# Nanobody variants against a Hungatella YjbQ family protein

Target, a YjbQ family protein from Hungatella: MFRSDKFSVTELTSEIEAYVQESGIWTGLCVVYSPSVTSGLTITNYHDPKCFDDLQDEMNRLIPTRIDFKHQFDTPSDAAAHVKCSLMNCSISMIITGGKLLRGHSQGIFFVEFDGPRNREYYIKLIKEA

Starting nanobody: QVQLVESGGGLVQAGGSLRLSCAASGFTFSDYRVGWYRQAPGKEREFVAAIRADGGSTYYADSVKGRFTISRDNAKNTVYLQMNSLKPEDTAVYYCAVSKTLSDGLFIVSSYWGQGTQVTVSS

In silico complex, binder last:
């Protein structure tokens, strides 16, 4: 058995909506922040999980794992993940209106792992309109 | 190592009751918000109920208000979800998750989810 890519996608939408509802904020901002340099955040289509197979394939085509990265403190997979992370968001800002996140019909909020598996944490900051 | 273990699921007839437990090991719940979530086959995971640290505020999804009660027992390092008047649409795998309030409006959330506990409500 060879080492597989440690790519994964976790949907955060319902979890984040729960924090917005609990806050009682009717109008404001929701910021989601990931402090990792080997993972990212994105808002994209939630209807078809095969979209994440495409995401993985295209990220690996653009940024293949190589042994000759100049960053050599860790594995080649870690070095590739730093570059992939730089192409994705470390934070996402969303509008709170009507006590809910303002989302397009097809939009879900996702955490993307580029060099897992790892236990990850992220931050939610809610800001009420004055 | 931090672990969350859900238990108390089972098969029950409509109108029946179950009590779910969320037990922590490797850390103390008293400083954490604990949320219950559920996921039915083919559906998004949805929020059910939450309880803040200190046994403070509780919050419920509209679909479960008046039927479910979340509580905590800090001496046992456990959070409970008492589910009454169960309906077939309550059928799902139930998960607990933790987060911590760092300051006003700022939360740190773990992306860890356990195996969950299956609740099946027959008509």
């Amino acid at each position: 058995m060879f080492r597989s890519d440690k790519f994964s996608v976790t949907e955060l939408t319902s979890e984040i909506e729960a924090y917005v509802q609990e806050s009682g904020i009717w109008t404001g901002l929701c910021v989601v922040y990931s402090p990792s340099v080997t993972s990212g955040l994105t808002i994209t289509n939630y209807h078809d999980p095969k979209c994440f197979d495409d995401l993985q394939d295209e990220m690996n085509r653009l940024i293949p794992t190589r042994i000759d990265f100049k960053h050599q403190f860790d594995t080649p997979s870690d070095a590739a993940a730093h570059v992939k992370c730089s192409l994705m968001n470390c934070s996402i800002s969303m509008i709170i209106t009507g006590g809910k996140l303002l989302r397009g019909h097809s939009q879900g909020i996702f955490f993307v792992e580029f060099d897992g598996p790892r236990n990850r944490e992220y931050y939610i900051k809610l800001i009420k309109e004055a | 190592q931090v672990q969350l273990v859900e238990s108390g699921g089972g098969l029950v007839q409509a109108g029946g009751s179950l009590r779910l437990s969320c037990a922590a090991s490797g850390f103390t719940f008293s400083d954490y918000r604990v949320g219950w979530y559920r996921q039915a086959p083919g559906k998004e995971r949805e929020f059910v109920a939450a309880i803040r640290a200190d046994g403070g505020s509780t919050y419920y999804a509209d679909s479960v208000k008046g039927r479910f009660t979340i509580s905590r027992d800090n001496a046992k390092n456990t959070v409970y979800l008492q589910m009454n008047s169960l309906k077939p649409e309550d059928t799902a795998v139930y998960y607990c998750a933790v987060s911590k309030t760092l300051s006003d409006g700022l939360f740190i959330v773990s992306s860890y989810w356990g195996q969950g506990t299956q609740v099946t409500v027959s008509s």

The site comprised a target helix, including Glu15, Tyr19 and Glu22, and a neighboring strand from Arg120 to Leu126. The binder's CDR3 paired with that strand through backbone hydrogen bonds, while CDR1, CDR2 and framework residues met the helix. Numbering is sequential along each chain, without an antibody scheme.

All structures and binding effects here were a prediction model's plausible guesses, and none was measured. Each variant was built on and compared with the baseline, the best design so far. Mutated residues always belonged to the binder, and the partners they touched to the target.

## CDR3 along the target strand

Variant 1 put tyrosine in place of Phe107 and leucine in place of Ile108. Phe107 had rested against target Tyr19, Ile124 and Leu126, and Ile108 against Glu121 and Tyr123. The pair was expected to strengthen the complex and entered the baseline. The new residues kept the same partners, including the backbone bond to Ile124, so the contacts did not explain the gain.

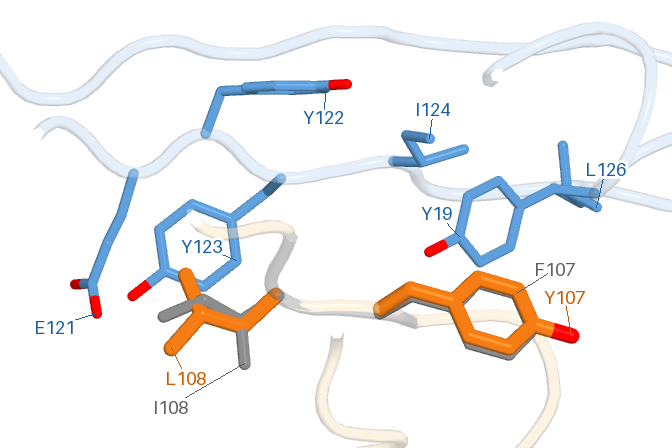
Tyrosine in place of Phe107 and leucine in place of Ile108, with old side chains gray, new ones orange, and target residues including Tyr19, Tyr123 and Ile124 blue. Dashes in these pictures mark polar contacts in a single prediction; the text goes by what most predictions agree on, which may be fewer bonds.

Variant 2 put asparagine in place of Tyr107, which spanned target Tyr19, Ile124 and Leu126, and lysine in place of Ser111, which hydrogen-bonded to Arg120. Predicted binding worsened. Lys111 reached target Thr10 and Phe111, but Asn107 packed only against Tyr19. Losing the ring's hydrophobic cover over the strand probably outweighed anything lysine added.

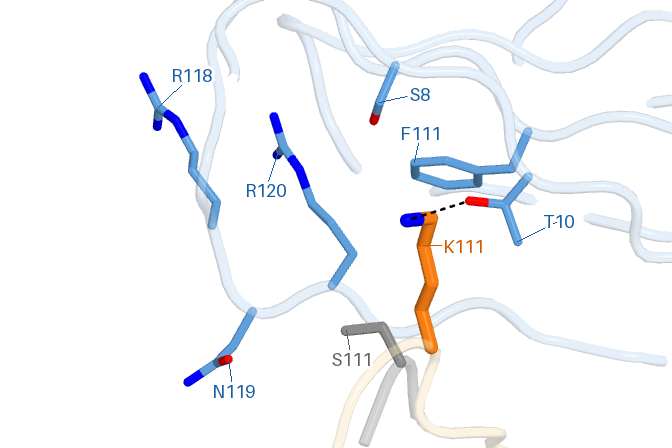
Lysine in place of Ser111, near target Thr10, Phe111 and Arg120.

Variant 3 had isoleucine in place of Leu108, which touched target Glu121 and Tyr123, and glycine in place of Ser111, the partner of Arg120. The computed outcome for engagement was a loss. Ile108 kept the same neighbors, but Gly111 left Arg120 for a backbone bond with target Phe2. Flexible glycine may have frayed the strand pairing, although binder Arg52 gained a salt bridge to Glu22.

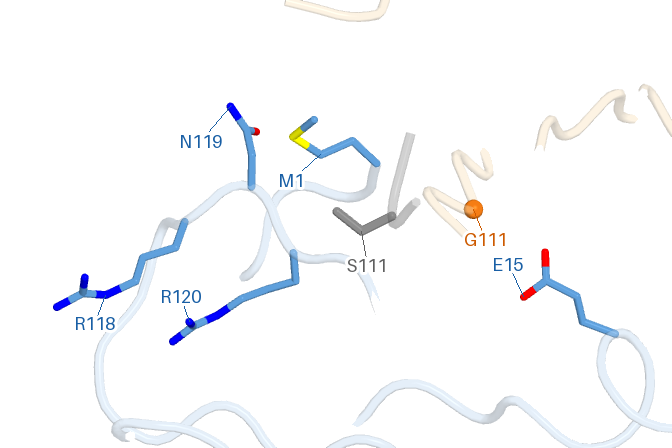
Glycine in place of Ser111, near target Asn119 and Arg120.

Variant 4 carried isoleucine in place of Leu106, which lay across target Tyr123 and Lys125, and glutamine in place of Tyr107, the ring between helix and strand. Against the baseline, it was predicted to bind more weakly. Ile106 lost Lys125, Gln107 packed only against Tyr19, and backbone bonds from binder Gly105 to Leu126 and binder Arg45 to Ser14 disappeared. Thinner side-chain packing may have loosened the backbone too.

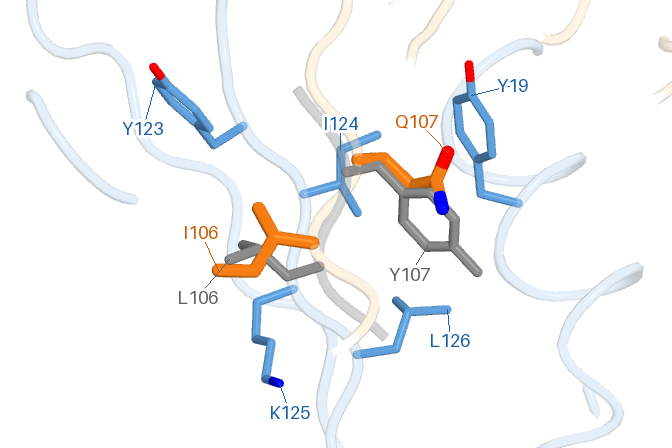
Isoleucine in place of Leu106 and glutamine in place of Tyr107, with target Tyr19 and Tyr123 through Leu126.

Variant 5 put asparagine in place of Leu106, over target Tyr123 and Lys125, and arginine in place of Tyr112, which grazed Asn119. These were expected to weaken the complex greatly. Asn106 lost Tyr123, and Arg112 only brushed target Met1 and Phe2. Binder Gly105 also lost its bond to Leu126, and Ser111 its packing against Arg120. A small amide probably covered the target's aromatic ring poorly, though arginine could have contributed.

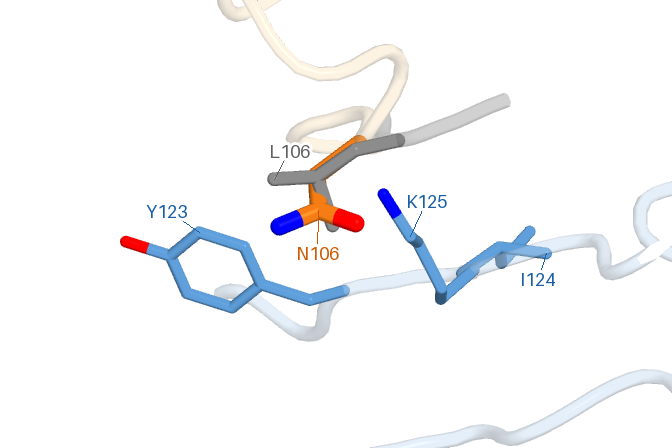
Asparagine in place of Leu106, beside target Tyr123, Ile124 and Lys125.

Variant 6 had serine in place of Asp31, which lacked a steady partner, and isoleucine in place of Leu108, against target Glu121 and Tyr123. Modelled binding worsened. Neither position changed partners. Elsewhere, binder Tyr37 gained Ser14 and Ala18, Glu44 formed a salt bridge with target Arg103, and binder Arg45 lost Ser14. These shifts offered no clear explanation, but both returns to isoleucine had fared worse, hinting that leucine fitted better.

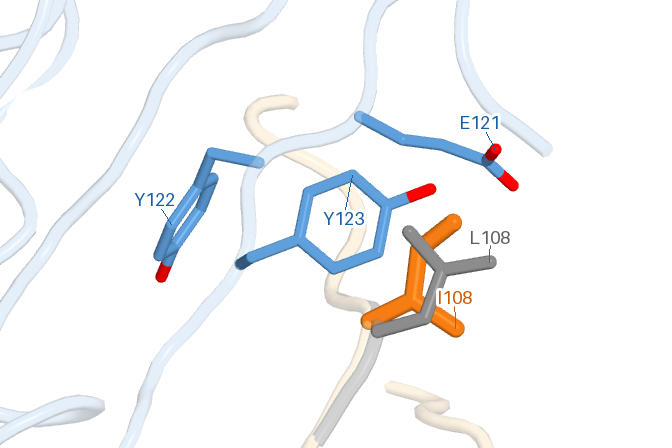
Isoleucine in place of Leu108, beside target Glu121, Tyr122 and Tyr123.

Variant 7 put proline in place of Tyr107, whose backbone paired with target Ile124, and glycine in place of Leu108, over Glu121 and Tyr123. The predicted outcome was a large loss of engagement, and the binder could not be placed reliably. Proline lacks a backbone amide hydrogen and glycine offers no side chain for packing, so together they likely disrupted the paired strand.

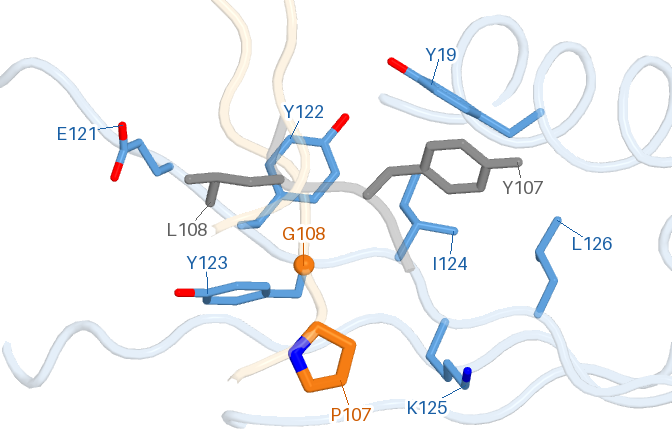
Proline in place of Tyr107 and glycine in place of Leu108, laid onto the baseline pose beside target Tyr19 and Glu121 through Leu126.

## CDR2, CDR3 and the target helix

Variant 8 carried leucine in place of both Tyr59, which touched target Gln21 and Glu22, and Tyr107, which touched Tyr19, Ile124 and Leu126. It was modelled as binding far more weakly than the baseline. Leu59 kept its partners, but Leu107 packed only against Tyr19, and binder Arg45 lost its bond to Ser14. Hydrophobicity at 107 seemed insufficient without a large ring's reach.

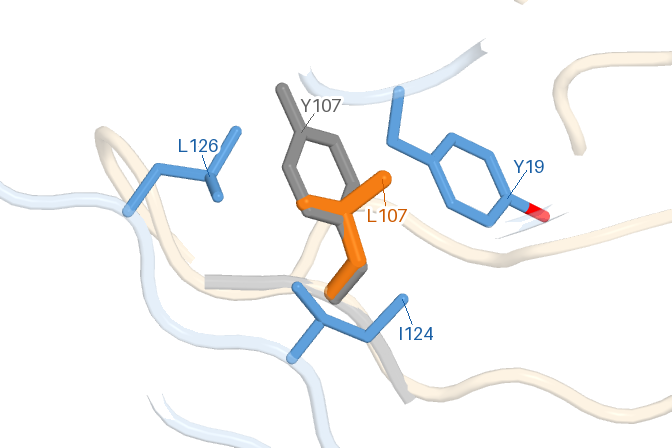
Leucine in place of Tyr107, with target Tyr19, Ile124 and Leu126.

Variant 9 put leucine in place of Ala50, which skimmed target Glu22, and arginine in place of Tyr59, against Gln21 and Glu22. A much weaker complex was expected. Both new residues pressed against Glu22, and Arg59 bonded to its backbone, but binder Arg33 lost its hydrogen bond to Tyr19. Added bulk and positive charge may have disturbed an existing polar arrangement.

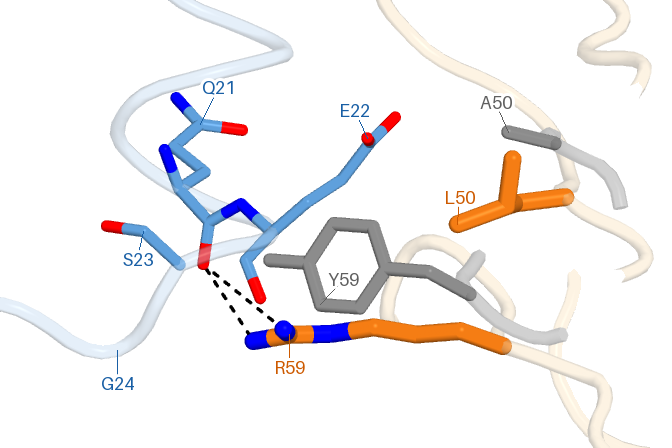
Leucine in place of Ala50 and arginine in place of Tyr59, near target Gln21 and Glu22.

Variant 10 had glycine in place of Leu102, which leaned on target Tyr123, and histidine in place of Tyr107, over Tyr19, Ile124 and Leu126. Predicted binding worsened sharply. Gly102 made no lasting contact and His107 lost Leu126, while binder Val109 gained Glu15 and Tyr59 lost Gln21. Both mutations plausibly reduced hydrophobic cover of the strand.

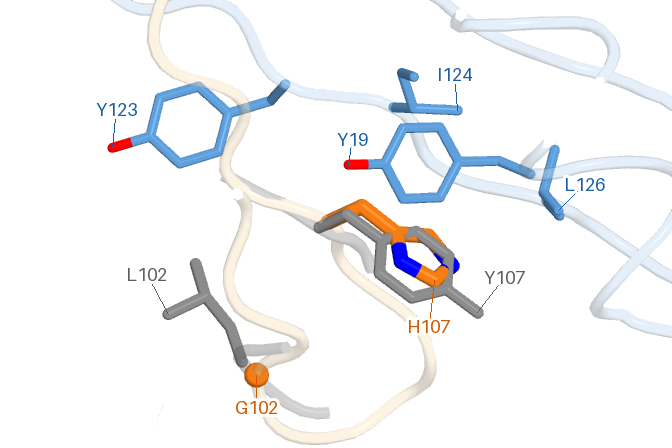
Glycine in place of Leu102 and histidine in place of Tyr107, with target Tyr19, Tyr123, Ile124 and Leu126.

Variant 11 put arginine in place of Lys100, which had no stable contact, and asparagine in place of Ser111, bonded to target Arg120. The computed outcome for engagement was an improvement, and both joined the baseline. Asn111 kept the backbone bond to Arg120 and extended its packing to target Thr10, Phe111 and Tyr122. That fuller fit may have helped, although Arg100, still without a partner, could have acted indirectly.

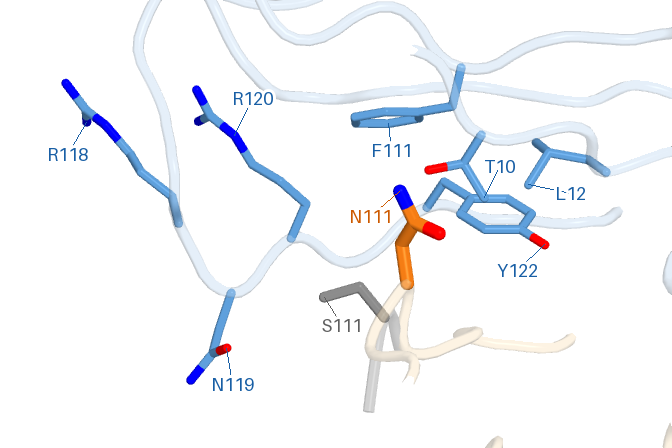
Asparagine in place of Ser111, among target Thr10, Phe111, Arg120 and Tyr122.

Variant 12 carried isoleucine in place of Arg33 and serine in place of Tyr59. Arg33 had hydrogen-bonded to target Tyr19 and formed a salt bridge with Glu22, while Tyr59 met Gln21 and Glu22. Against the new baseline, predicted binding was far weaker. Ser59 hydrogen-bonded to Glu22, but Ile33 scarcely reached Tyr19, and binder Asn111 lost its added packing. A short hydrocarbon presumably could not replace arginine's reach and charge.

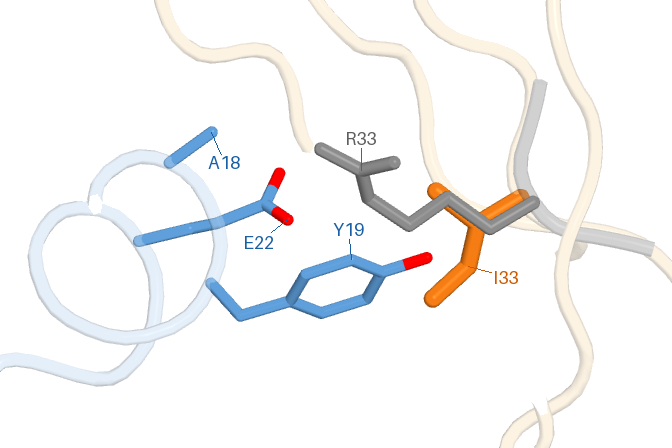
Isoleucine in place of Arg33, facing target Ala18, Tyr19 and Glu22.

## Side chains over the strand

Variant 13 put leucine in place of Tyr107, over target Tyr19, Ile124 and Leu126, and serine in place of Asn111, among Thr10, Phe111, Arg120 and Tyr122. This was expected to weaken the complex. Leu107 fell short of Leu126, and Ser111 lost the Arg120 bond, merely grazing Tyr122. The paired segment probably loosened toward both ends.

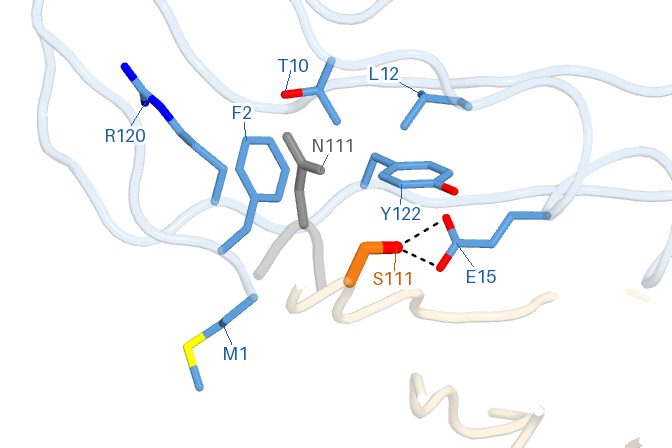
Serine in place of Asn111, near target Thr10, Arg120 and Tyr122.

Variant 14 had tryptophan in place of Tyr59, which bonded to target Gln21 and touched Glu22, and valine in place of Leu106, across Tyr123 and Lys125. Computed binding worsened greatly. Trp59 retained only Glu22, Val106 only Lys125, and binder Asn111 again shed its added packing. Valine was likely too short to span leucine's partners, though the bulkier tryptophan may also have mattered.

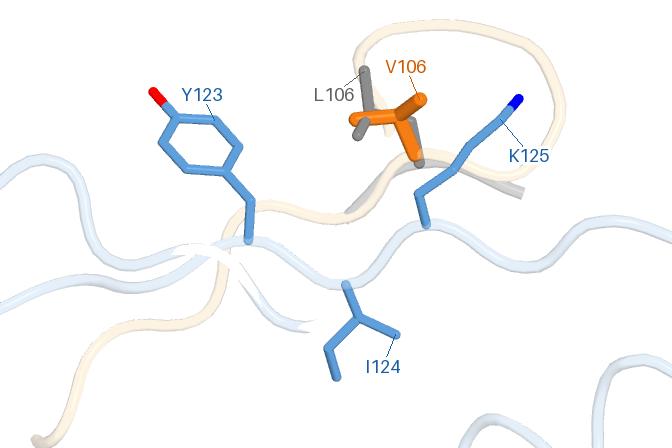
Valine in place of Leu106, beside target Tyr123, Ile124 and Lys125.

Variant 15 put glycine in place of both Leu106 and Leu108, which together covered target Glu121, Tyr123 and Lys125. The modelled outcome was a large loss of engagement. The glycines made only glancing contact, and binder Gly105 and Tyr107 both let go of Leu126, although Arg52 gained packing against Glu22. The leucines apparently both buried surface and steadied their neighbors.

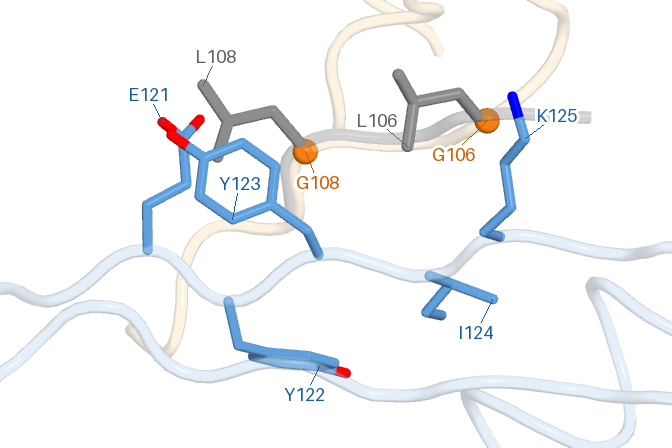
Glycine in place of Leu106 and Leu108, along target Glu121 through Lys125.

## The periphery and the helix face

Variant 16 carried proline in place of Ala53 and isoleucine in place of Thr101, neither of which had touched the target consistently. It was predicted to bind more tightly than the baseline, and replaced it. The new residues also lacked steady partners, and binder Tyr59 lost packing against Gln21, so contacts did not account for the gain. Better-organized loops were one possibility.

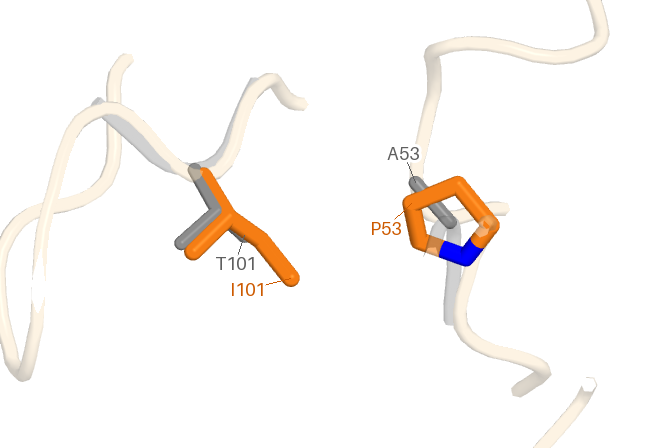
Proline in place of Ala53 and isoleucine in place of Thr101, with no target residue near enough to draw.

Variant 17 put threonine in place of Ser110, which brushed target Arg120 and Glu121, and arginine in place of Tyr112, which brushed Asn119. The pair was expected to weaken the complex. Those faint contacts persisted, leaving the cause unclear, though arginine at 112 had also accompanied the loss in variant 5.

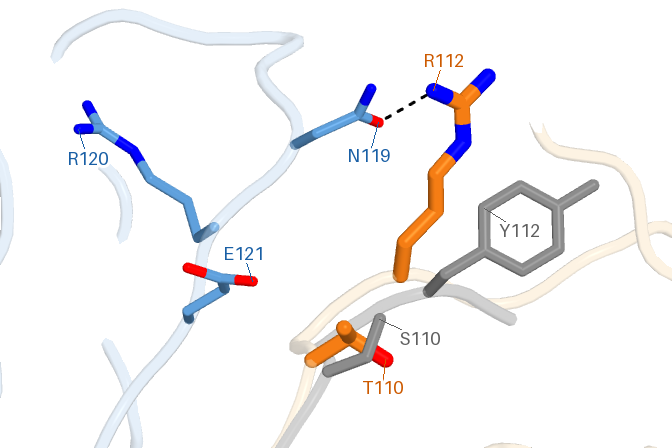
Threonine in place of Ser110 and arginine in place of Tyr112, near target Asn119, Arg120 and Glu121.

Variant 18 had phenylalanine in place of Arg33 and leucine in place of Ser99. Both original residues hydrogen-bonded to target Tyr19, and Arg33 paired with Glu22's charge. Predicted binding worsened markedly. The replacements still touched Tyr19, but those polar bonds vanished and the binder shifted. Its framework found new contacts, while Arg45 lost target Ser14 and Val109 lost Tyr19. This patch seemed to need polar partners as well as packing.

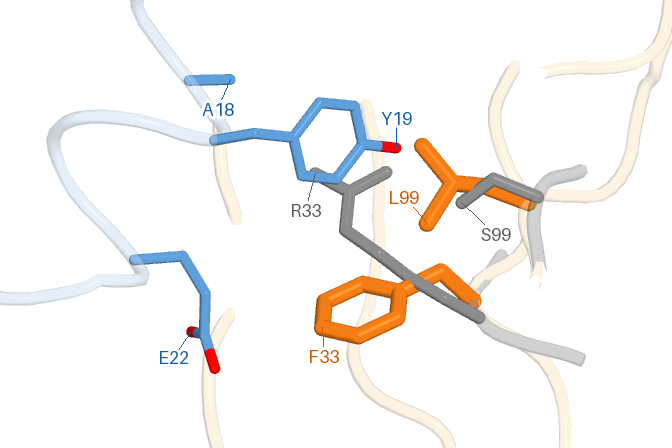
Phenylalanine in place of Arg33 and leucine in place of Ser99, facing target Ala18, Tyr19 and Glu22.

## The whole interface

The best design was variant 16, carrying Pro53, Arg100, Ile101, Tyr107, Leu108 and Asn111. Its interface was confidently modelled, and its predicted binding was far better than the starting nanobody's.

Final sequence: QVQLVESGGGLVQAGGSLRLSCAASGFTFSDYRVGWYRQAPGKEREFVAAIRPDGGSTYYADSVKGRFTISRDNAKNTVYLQMNSLKPEDTAVYYCAVSRILSDGLYLVSNYWGQGTQVTVSS

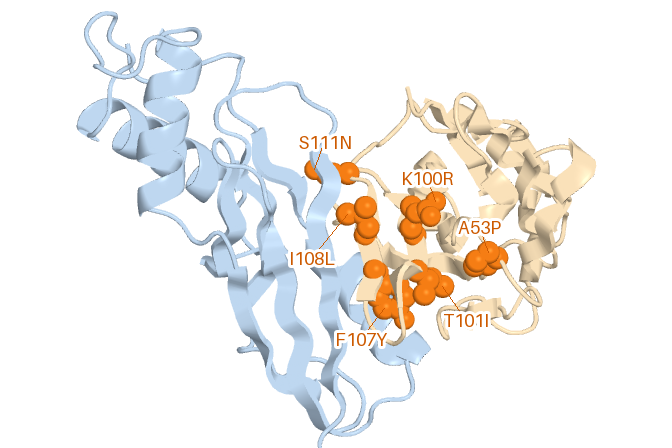
The final complex, with the target pale blue, the binder pale orange, and side chains that differ from the start as orange spheres.

The predictions favored a CDR3 that paired with the target strand, with backbone bonds from binder positions 105, 107, 109 and 111 to Leu126, Ile124, Tyr122 and Arg120. They favored a large aromatic at 107, spanning target Tyr19, Ile124 and Leu126, and leucines at 102, 106 and 108 around target Tyr123. Asparagine suited 111, although in the final model it held only Arg120.

At the helix, the preferred binder offered hydrogen bonds from Arg33 and Ser99 to target Tyr19, and met target Glu22 with positive charge from Arg33 and Arg52 and packing from Tyr59.

The predictions disfavored glycine or proline at the CDR3 packing positions, smaller or more polar residues at 106 and 107, arginine at 112, crowding around target Glu22, and hydrophobic replacements at 33 and 99. Because mutations came in pairs, each single-position preference remained an inference.